The target is the small subunit of exodeoxyribonuclease 7 from Nitrosomonadaceae: MRKKSSSNKEETALHPPPENFETATAELEQIVAGMETGQMSLEDALSAYKRGVELLQYCQNILKNSQQQIKILEADMLKHFSPAEHDAS

The starting design was a 65-residue minibinder: MSEEEKKEIRKQIEEVIKELEKTLEELEEALKKTKDPKEKKKIKKLISIYKRVMSVLKMLAKMLK

Predicted complex (target, then binder):
Amino acid sequence: MRKKSSSNKEETALHPPPENFETATAELEQIVAGMETGQMSLEDALSAYKRGVELLQYCQNILKNSQQQIKILEADMLKHFSPAEHDAS
Amino acid sequence: MSEEEKKEIRKQIEEVIKELEKTLEELEEALKKTKDPKEKKKIKKLISIYKRVMSVLKMLAKMLK
């Protein structure tokens, strides 16, 4: 089911999903390292934050699928920038 | 960016930090339960990343004050 955001439909085209846990954590580490340098503008830091949350959710879903008792991040983190894949929509 | 937008984004970031703290505790508990070395390695990696993410998010929230 397609869901319209208030701006446009680029949420799925901005960043490809990671191929696996290793790729996701590598990208996360790059994002975090960039933010840690303090050389990002506010706009870039906000974009990095959004991507980082997506990657964190992806990694948790992978661990959940391997029968770990790891709670997924609350939908609140995803609601502010992503149509929910976690709902039956 | 307006002051209203800054406050809203900062509030969202602070909520994310709280959720990350909660998830971090659960990851540490999952690490104790996990027997598979490959899974333990993944959990340890994620714990390290969560701690760093929380740190940079606190920095970002301060930028929005």

The binder's two helices lay against a largely hydrophobic site on the target's helices, including Val32, Met35, Leu46, Tyr49 and Leu56, with acidic Glu29 and Glu36 alongside. The first binder helix also met a target loop around Ile70 to His80. All structures and outcomes here are computed predictions, not measurements.

## Lys33Glu

Binder Lys33, in the first helix, had no steady target contact. Judged against the starting design, Lys33Glu conferred no change in predicted binding. The glutamate found no partner either, which probably explains why reversing the charge mattered so little. The starting design remained the current lead.

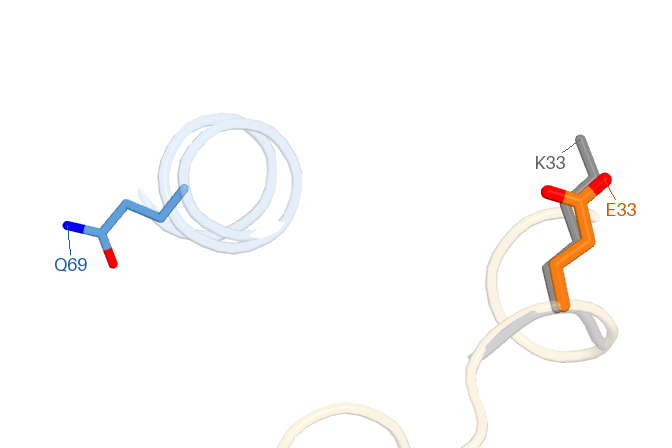
Lys33Glu near target Gln69, with the old side chain in gray, the new one in orange and the target in blue. Each close-up shows one of several predicted models, with close polar atoms joined by dashes; a bond that most other predictions lack is treated as absent in the text.

## Met59Leu

In the second helix, binder Met59 only grazed target Met35. The Met59Leu binder was a comparable hit to the current lead in the model, and was not kept. Leucine brushed target Met35 and Glu36, suggesting that either hydrophobic side chain could serve at this peripheral spot.

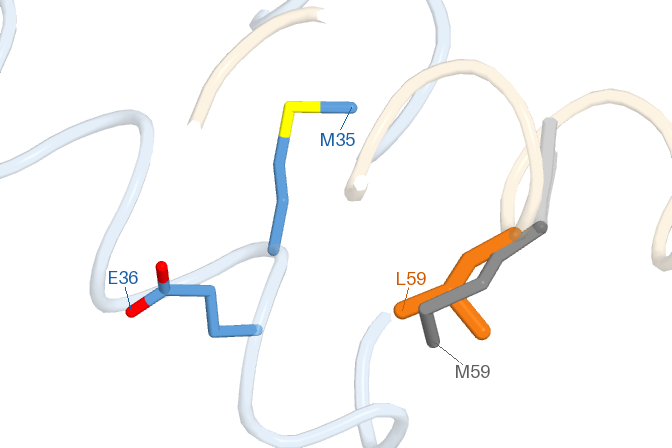
Met59Leu beside target Met35 and Glu36.

## Ile49Leu

Binder Ile49 rested against target Thr25, Leu28 and Glu29. The Ile49Leu variant was expected to bind as well as the current lead, which stayed in place. Leucine lost target Leu28 but held the other two, so a differently branched side chain of equal size appeared adequate.

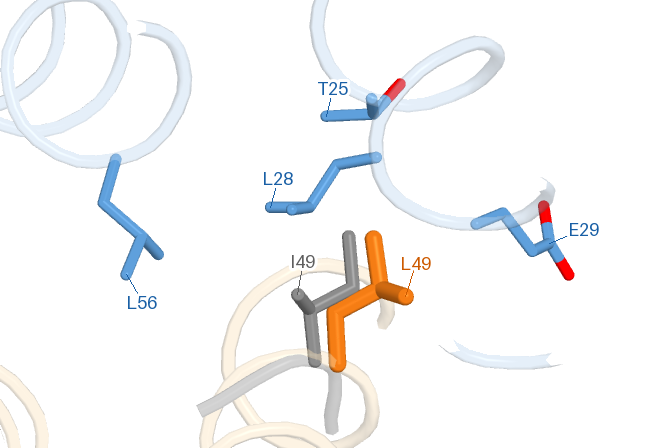
Ile49Leu with target Thr25, Leu28, Glu29 and Leu56.

## Glu26Ala

Binder Glu26 lay against target Lys71 and hydrogen-bonded to its backbone. Relative to the current lead, Glu26Ala left predicted binding unchanged and was set aside. Alanine gave up that bond and merely skimmed target Gln69 and Ile70. A hydrogen bond to a loop may be worth little when water can replace it.

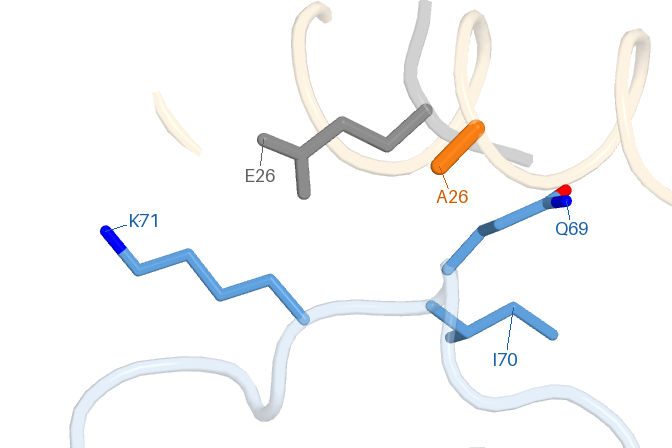
Glu26Ala next to target Gln69, Ile70 and Lys71.

## Lys42Asp

Binder Lys42 touched target Phe21 and Leu63. With Lys42Asp, the modelled hit was on a par with the current lead, which was retained. The shorter aspartate reached only target Phe21, but binder Leu46 now met that ring too, perhaps making up the difference.

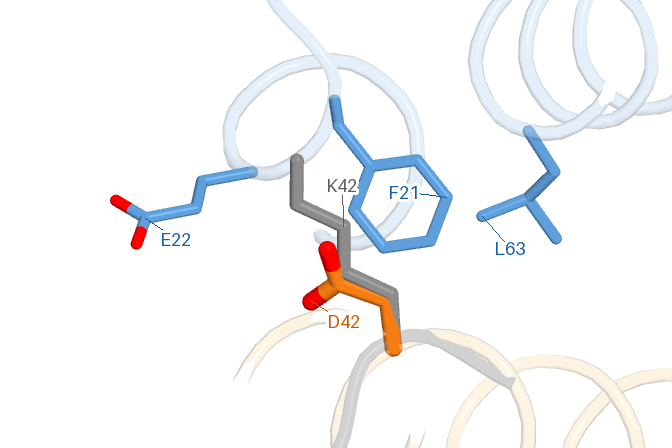
Lys42Asp with target Phe21, Glu22 and Leu63.

## Val56Arg

Binder Val56 sat against target Met35 and Glu36. The Val56Arg variant was predicted to bind less tightly than the current lead and was dropped. Arginine kept both contacts and hydrogen-bonded to the backbone of target Met35, but the binder shifted, losing contacts with target Lys71, Met77 and His80. The long side chain probably needed more room than valine's place offered.

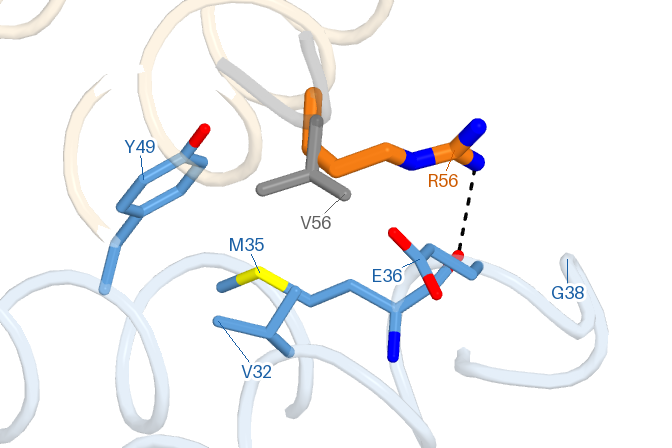
Val56Arg among target Val32, Met35, Glu36, Gly38 and Tyr49.

## Ser48Arg

Binder Ser48 made no lasting contact with the target. Measured against the current lead in the model, Ser48Arg conferred no change in binding and was not adopted. Arginine also went unpartnered, presumably facing solvent. The salt bridge from binder Lys45 to target Glu29 disappeared at no apparent cost.

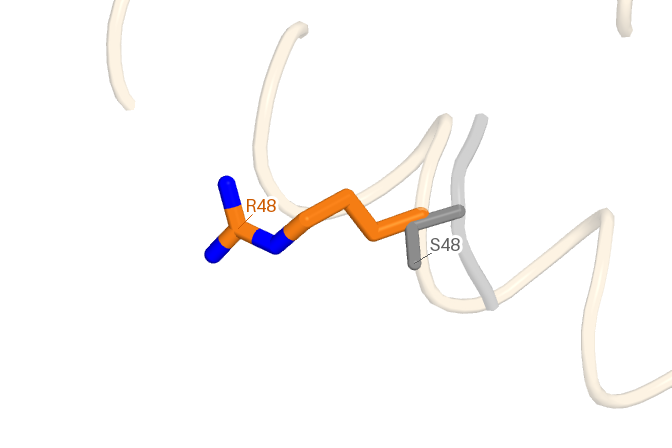
Ser48Arg, with no target residue close enough to be drawn.

## Tyr50Thr

Binder Tyr50 leaned on target Leu56 and Gln60, hydrogen-bonding to the latter. The Tyr50Thr binder was a stronger predicted hit and became the current lead. Threonine itself hardly reached target Leu56, but binder Leu20 now packed against that residue, and binder Leu46 against target Leu63. Removing the bulky ring may have let these hydrophobic surfaces settle together, outweighing the lost hydrogen bond.

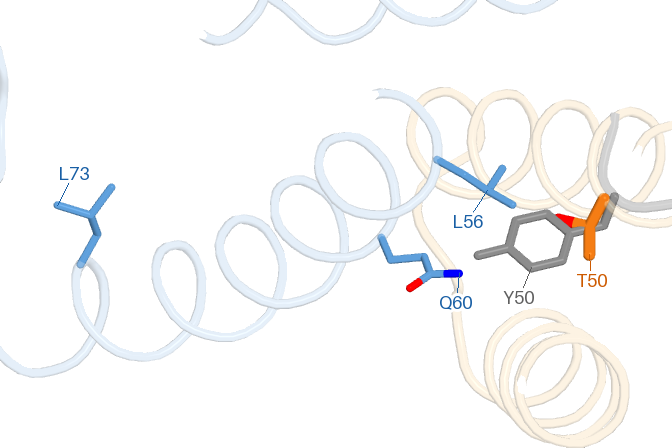
Tyr50Thr with target Leu56, Gln60 and Leu73.

## Lys45Glu

Binder Lys45 lay on target Thr25 and formed a salt bridge with target Glu29. The Lys45Glu variant was expected to bind about as well as the current lead, and was not carried forward. Glutamate lost the bridge and only brushed target Phe21 and Thr25. This ion pair seemed dispensable, as solvent-exposed ones often are.

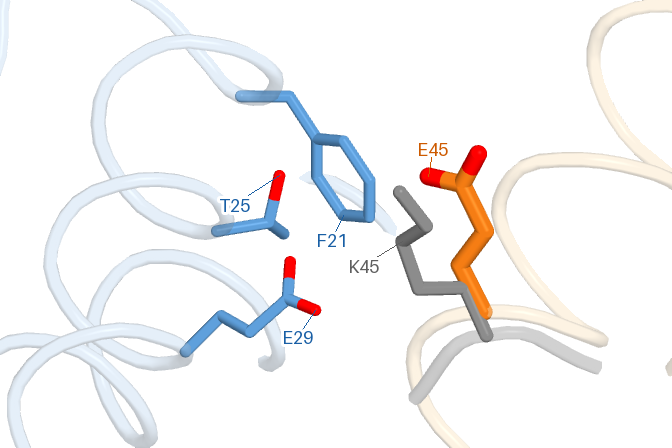
Lys45Glu near target Phe21, Thr25 and Glu29.

## Thr23Tyr

In the current lead, binder Thr23 touched target Gln60 and hydrogen-bonded to it. Against that design, Thr23Tyr conferred diminished predicted binding and was discarded. Tyrosine still contacted target Gln60, but without the hydrogen bond. A small hydroxyl-bearing side chain may simply have fitted here better than a large ring.

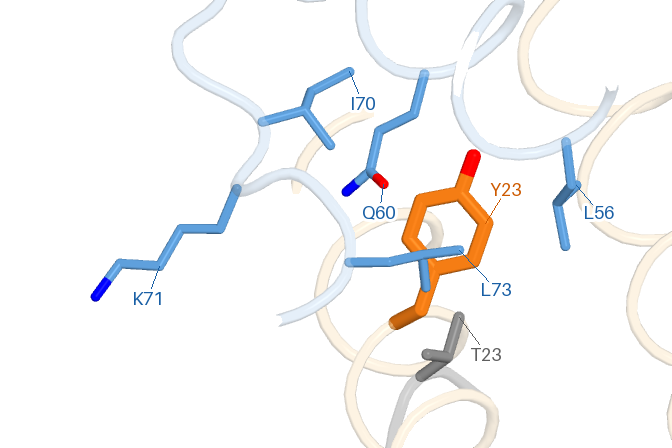
Thr23Tyr with target Leu56, Gln60, Ile70, Lys71 and Leu73.

## Arg52Ile

Binder Arg52 packed against target Val32 and formed a salt bridge with target Glu36. The Arg52Ile binder was a far weaker predicted hit than the current lead and was rejected. Isoleucine kept the Val32 contact but could not pair with the acid. Binder Val56 also lost target Glu36, and binder Ile13 lost target Tyr49. This salt bridge probably helped anchor the surrounding packing.

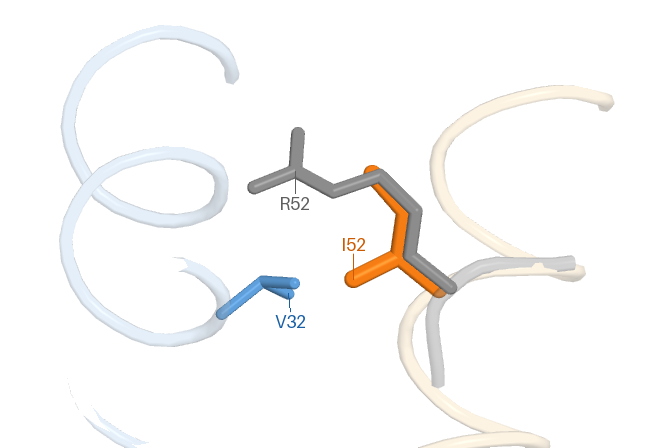
Arg52Ile beside target Val32, with the old binder laid onto the new pose.

## Leu57Tyr

Binder Leu57 contacted target Tyr49. The Leu57Tyr variant was predicted to bind more tightly than the current lead and replaced it, so the design now carried Tyr50Thr/Leu57Tyr. Tyrosine packed against target Met35, Tyr49 and Val53 and hydrogen-bonded to the backbone of the last two. Binder Val56 also gained target Val32. The ring likely filled space that leucine had left empty, while its hydroxyl found polar partners.

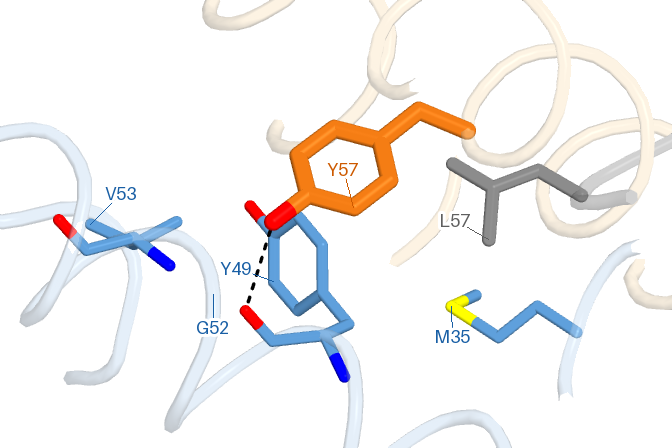
Leu57Tyr among target Met35, Tyr49, Gly52 and Val53.

## Val56Leu

Binder Val56 now touched target Val32, Met35 and Glu36. Judged against the current lead, Val56Leu sharply diminished predicted binding and was not kept. Leucine met the same three residues, yet across the interface binder Val16 lost target Met77 and binder Glu19 lost target Leu73. The local contacts do not explain the drop, but both leucine and arginine are larger than valine, suggesting a tight limit on size.

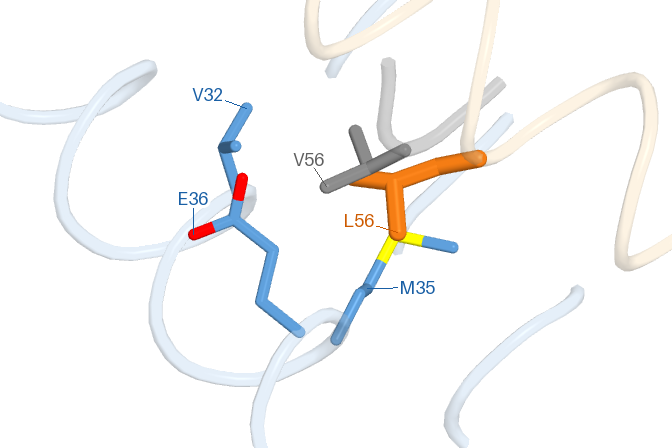
Val56Leu against target Val32, Met35 and Glu36.

## Ile13Met

Binder Ile13 rested on target Tyr49. With Ile13Met, the modelled hit was much weaker, and the current lead stood. Methionine still touched target Tyr49, but the binder moved and lost contacts with target Leu73 and Met77. Compact, branched isoleucine may have held the first helix in position better than a long, flexible chain could.

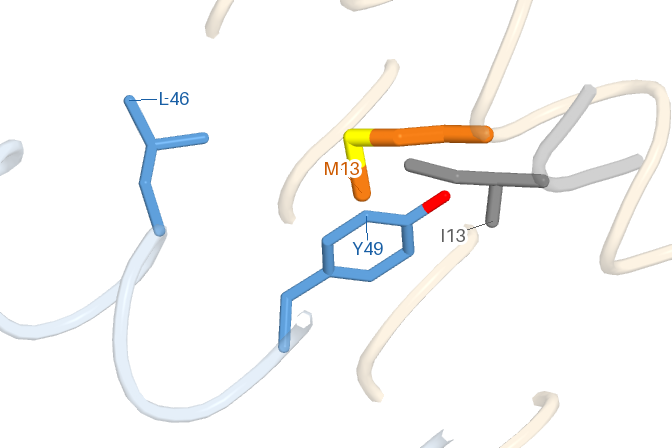
Ile13Met with target Leu46 and Tyr49.

## Ile9Tyr

In the current lead, binder Ile9 lay against target His80 and Phe81. The Ile9Tyr variant was expected to bind far less tightly and was abandoned. Tyrosine instead met target Leu42 and Leu46, in a shifted pose where binder Ile13 lost target Tyr49 and contacts with target Leu73 and Met77 vanished. The ring was probably too large for the original arrangement, and new polar contacts from binder Glu26 did not compensate.

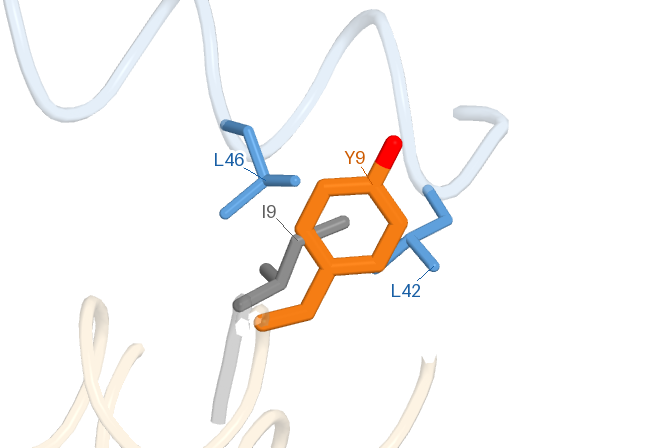
Ile9Tyr with target Leu42 and Leu46, the old binder laid onto the new pose.

## Leu60Ser

Binder Leu60 nestled among target Met35, Ala45, Leu46 and Tyr49. Compared with the current lead, Leu60Ser greatly diminished predicted binding and was left behind. Serine made no steady target contact, and the binder shifted. A small polar side chain likely left this hydrophobic pocket unfilled, removing an anchor.

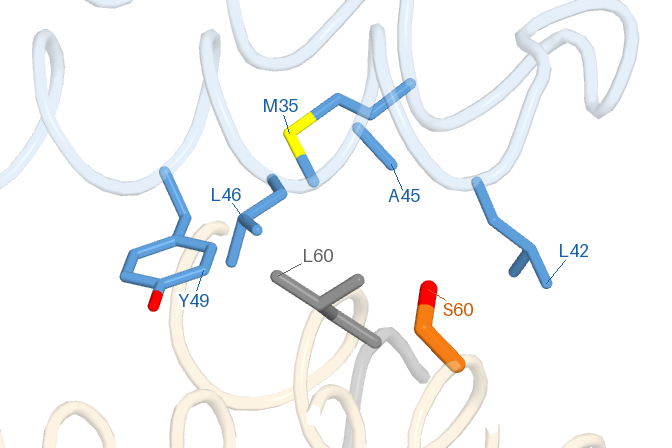
Leu60Ser with target Met35, Leu42, Ala45, Leu46 and Tyr49.

## The final design

The best design was Tyr50Thr/Leu57Tyr, with a confidently modelled interface and far better predicted binding than the start: MSEEEKKEIRKQIEEVIKELEKTLEELEEALKKTKDPKEKKKIKKLISITKRVMSVYKMLAKMLK

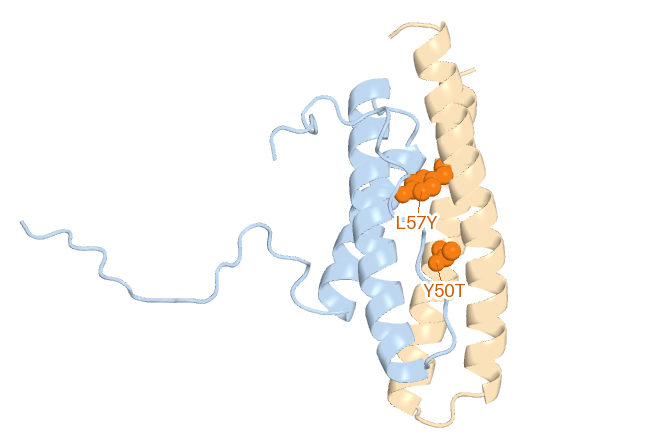
The final complex, with the target in pale blue, the binder in pale orange and the side chains that differ from the start as orange spheres.

## What this target wants

The predictions favor closely fitted hydrophobic packing around target Met35 and Tyr49. On the binder, that meant leucine filling the pocket at position 60, tyrosine adding packing and backbone hydrogen bonds at 57, and compact valine at 56. Isoleucines at binder positions 9 and 13 appeared to keep the first helix seated against target Phe81 and Tyr49, respectively. Threonine was preferred to tyrosine at binder positions 23 and 50, near target Gln60 and Leu56.

Among the charges tested, the one to preserve was binder Arg52, paired with target Glu36. Binder positions 26, 33, 42, 45 and 48 tolerated changes of charge, while 49 and 59 accepted leucine.

The predictions argue against extra bulk at binder positions 9, 23 and 56, methionine at 13, a small polar residue at 60 and losing the salt bridge at 52. Side chains that retained their own contacts could still disturb the rest of the interface, so each mutation is best judged by how the whole binder sits.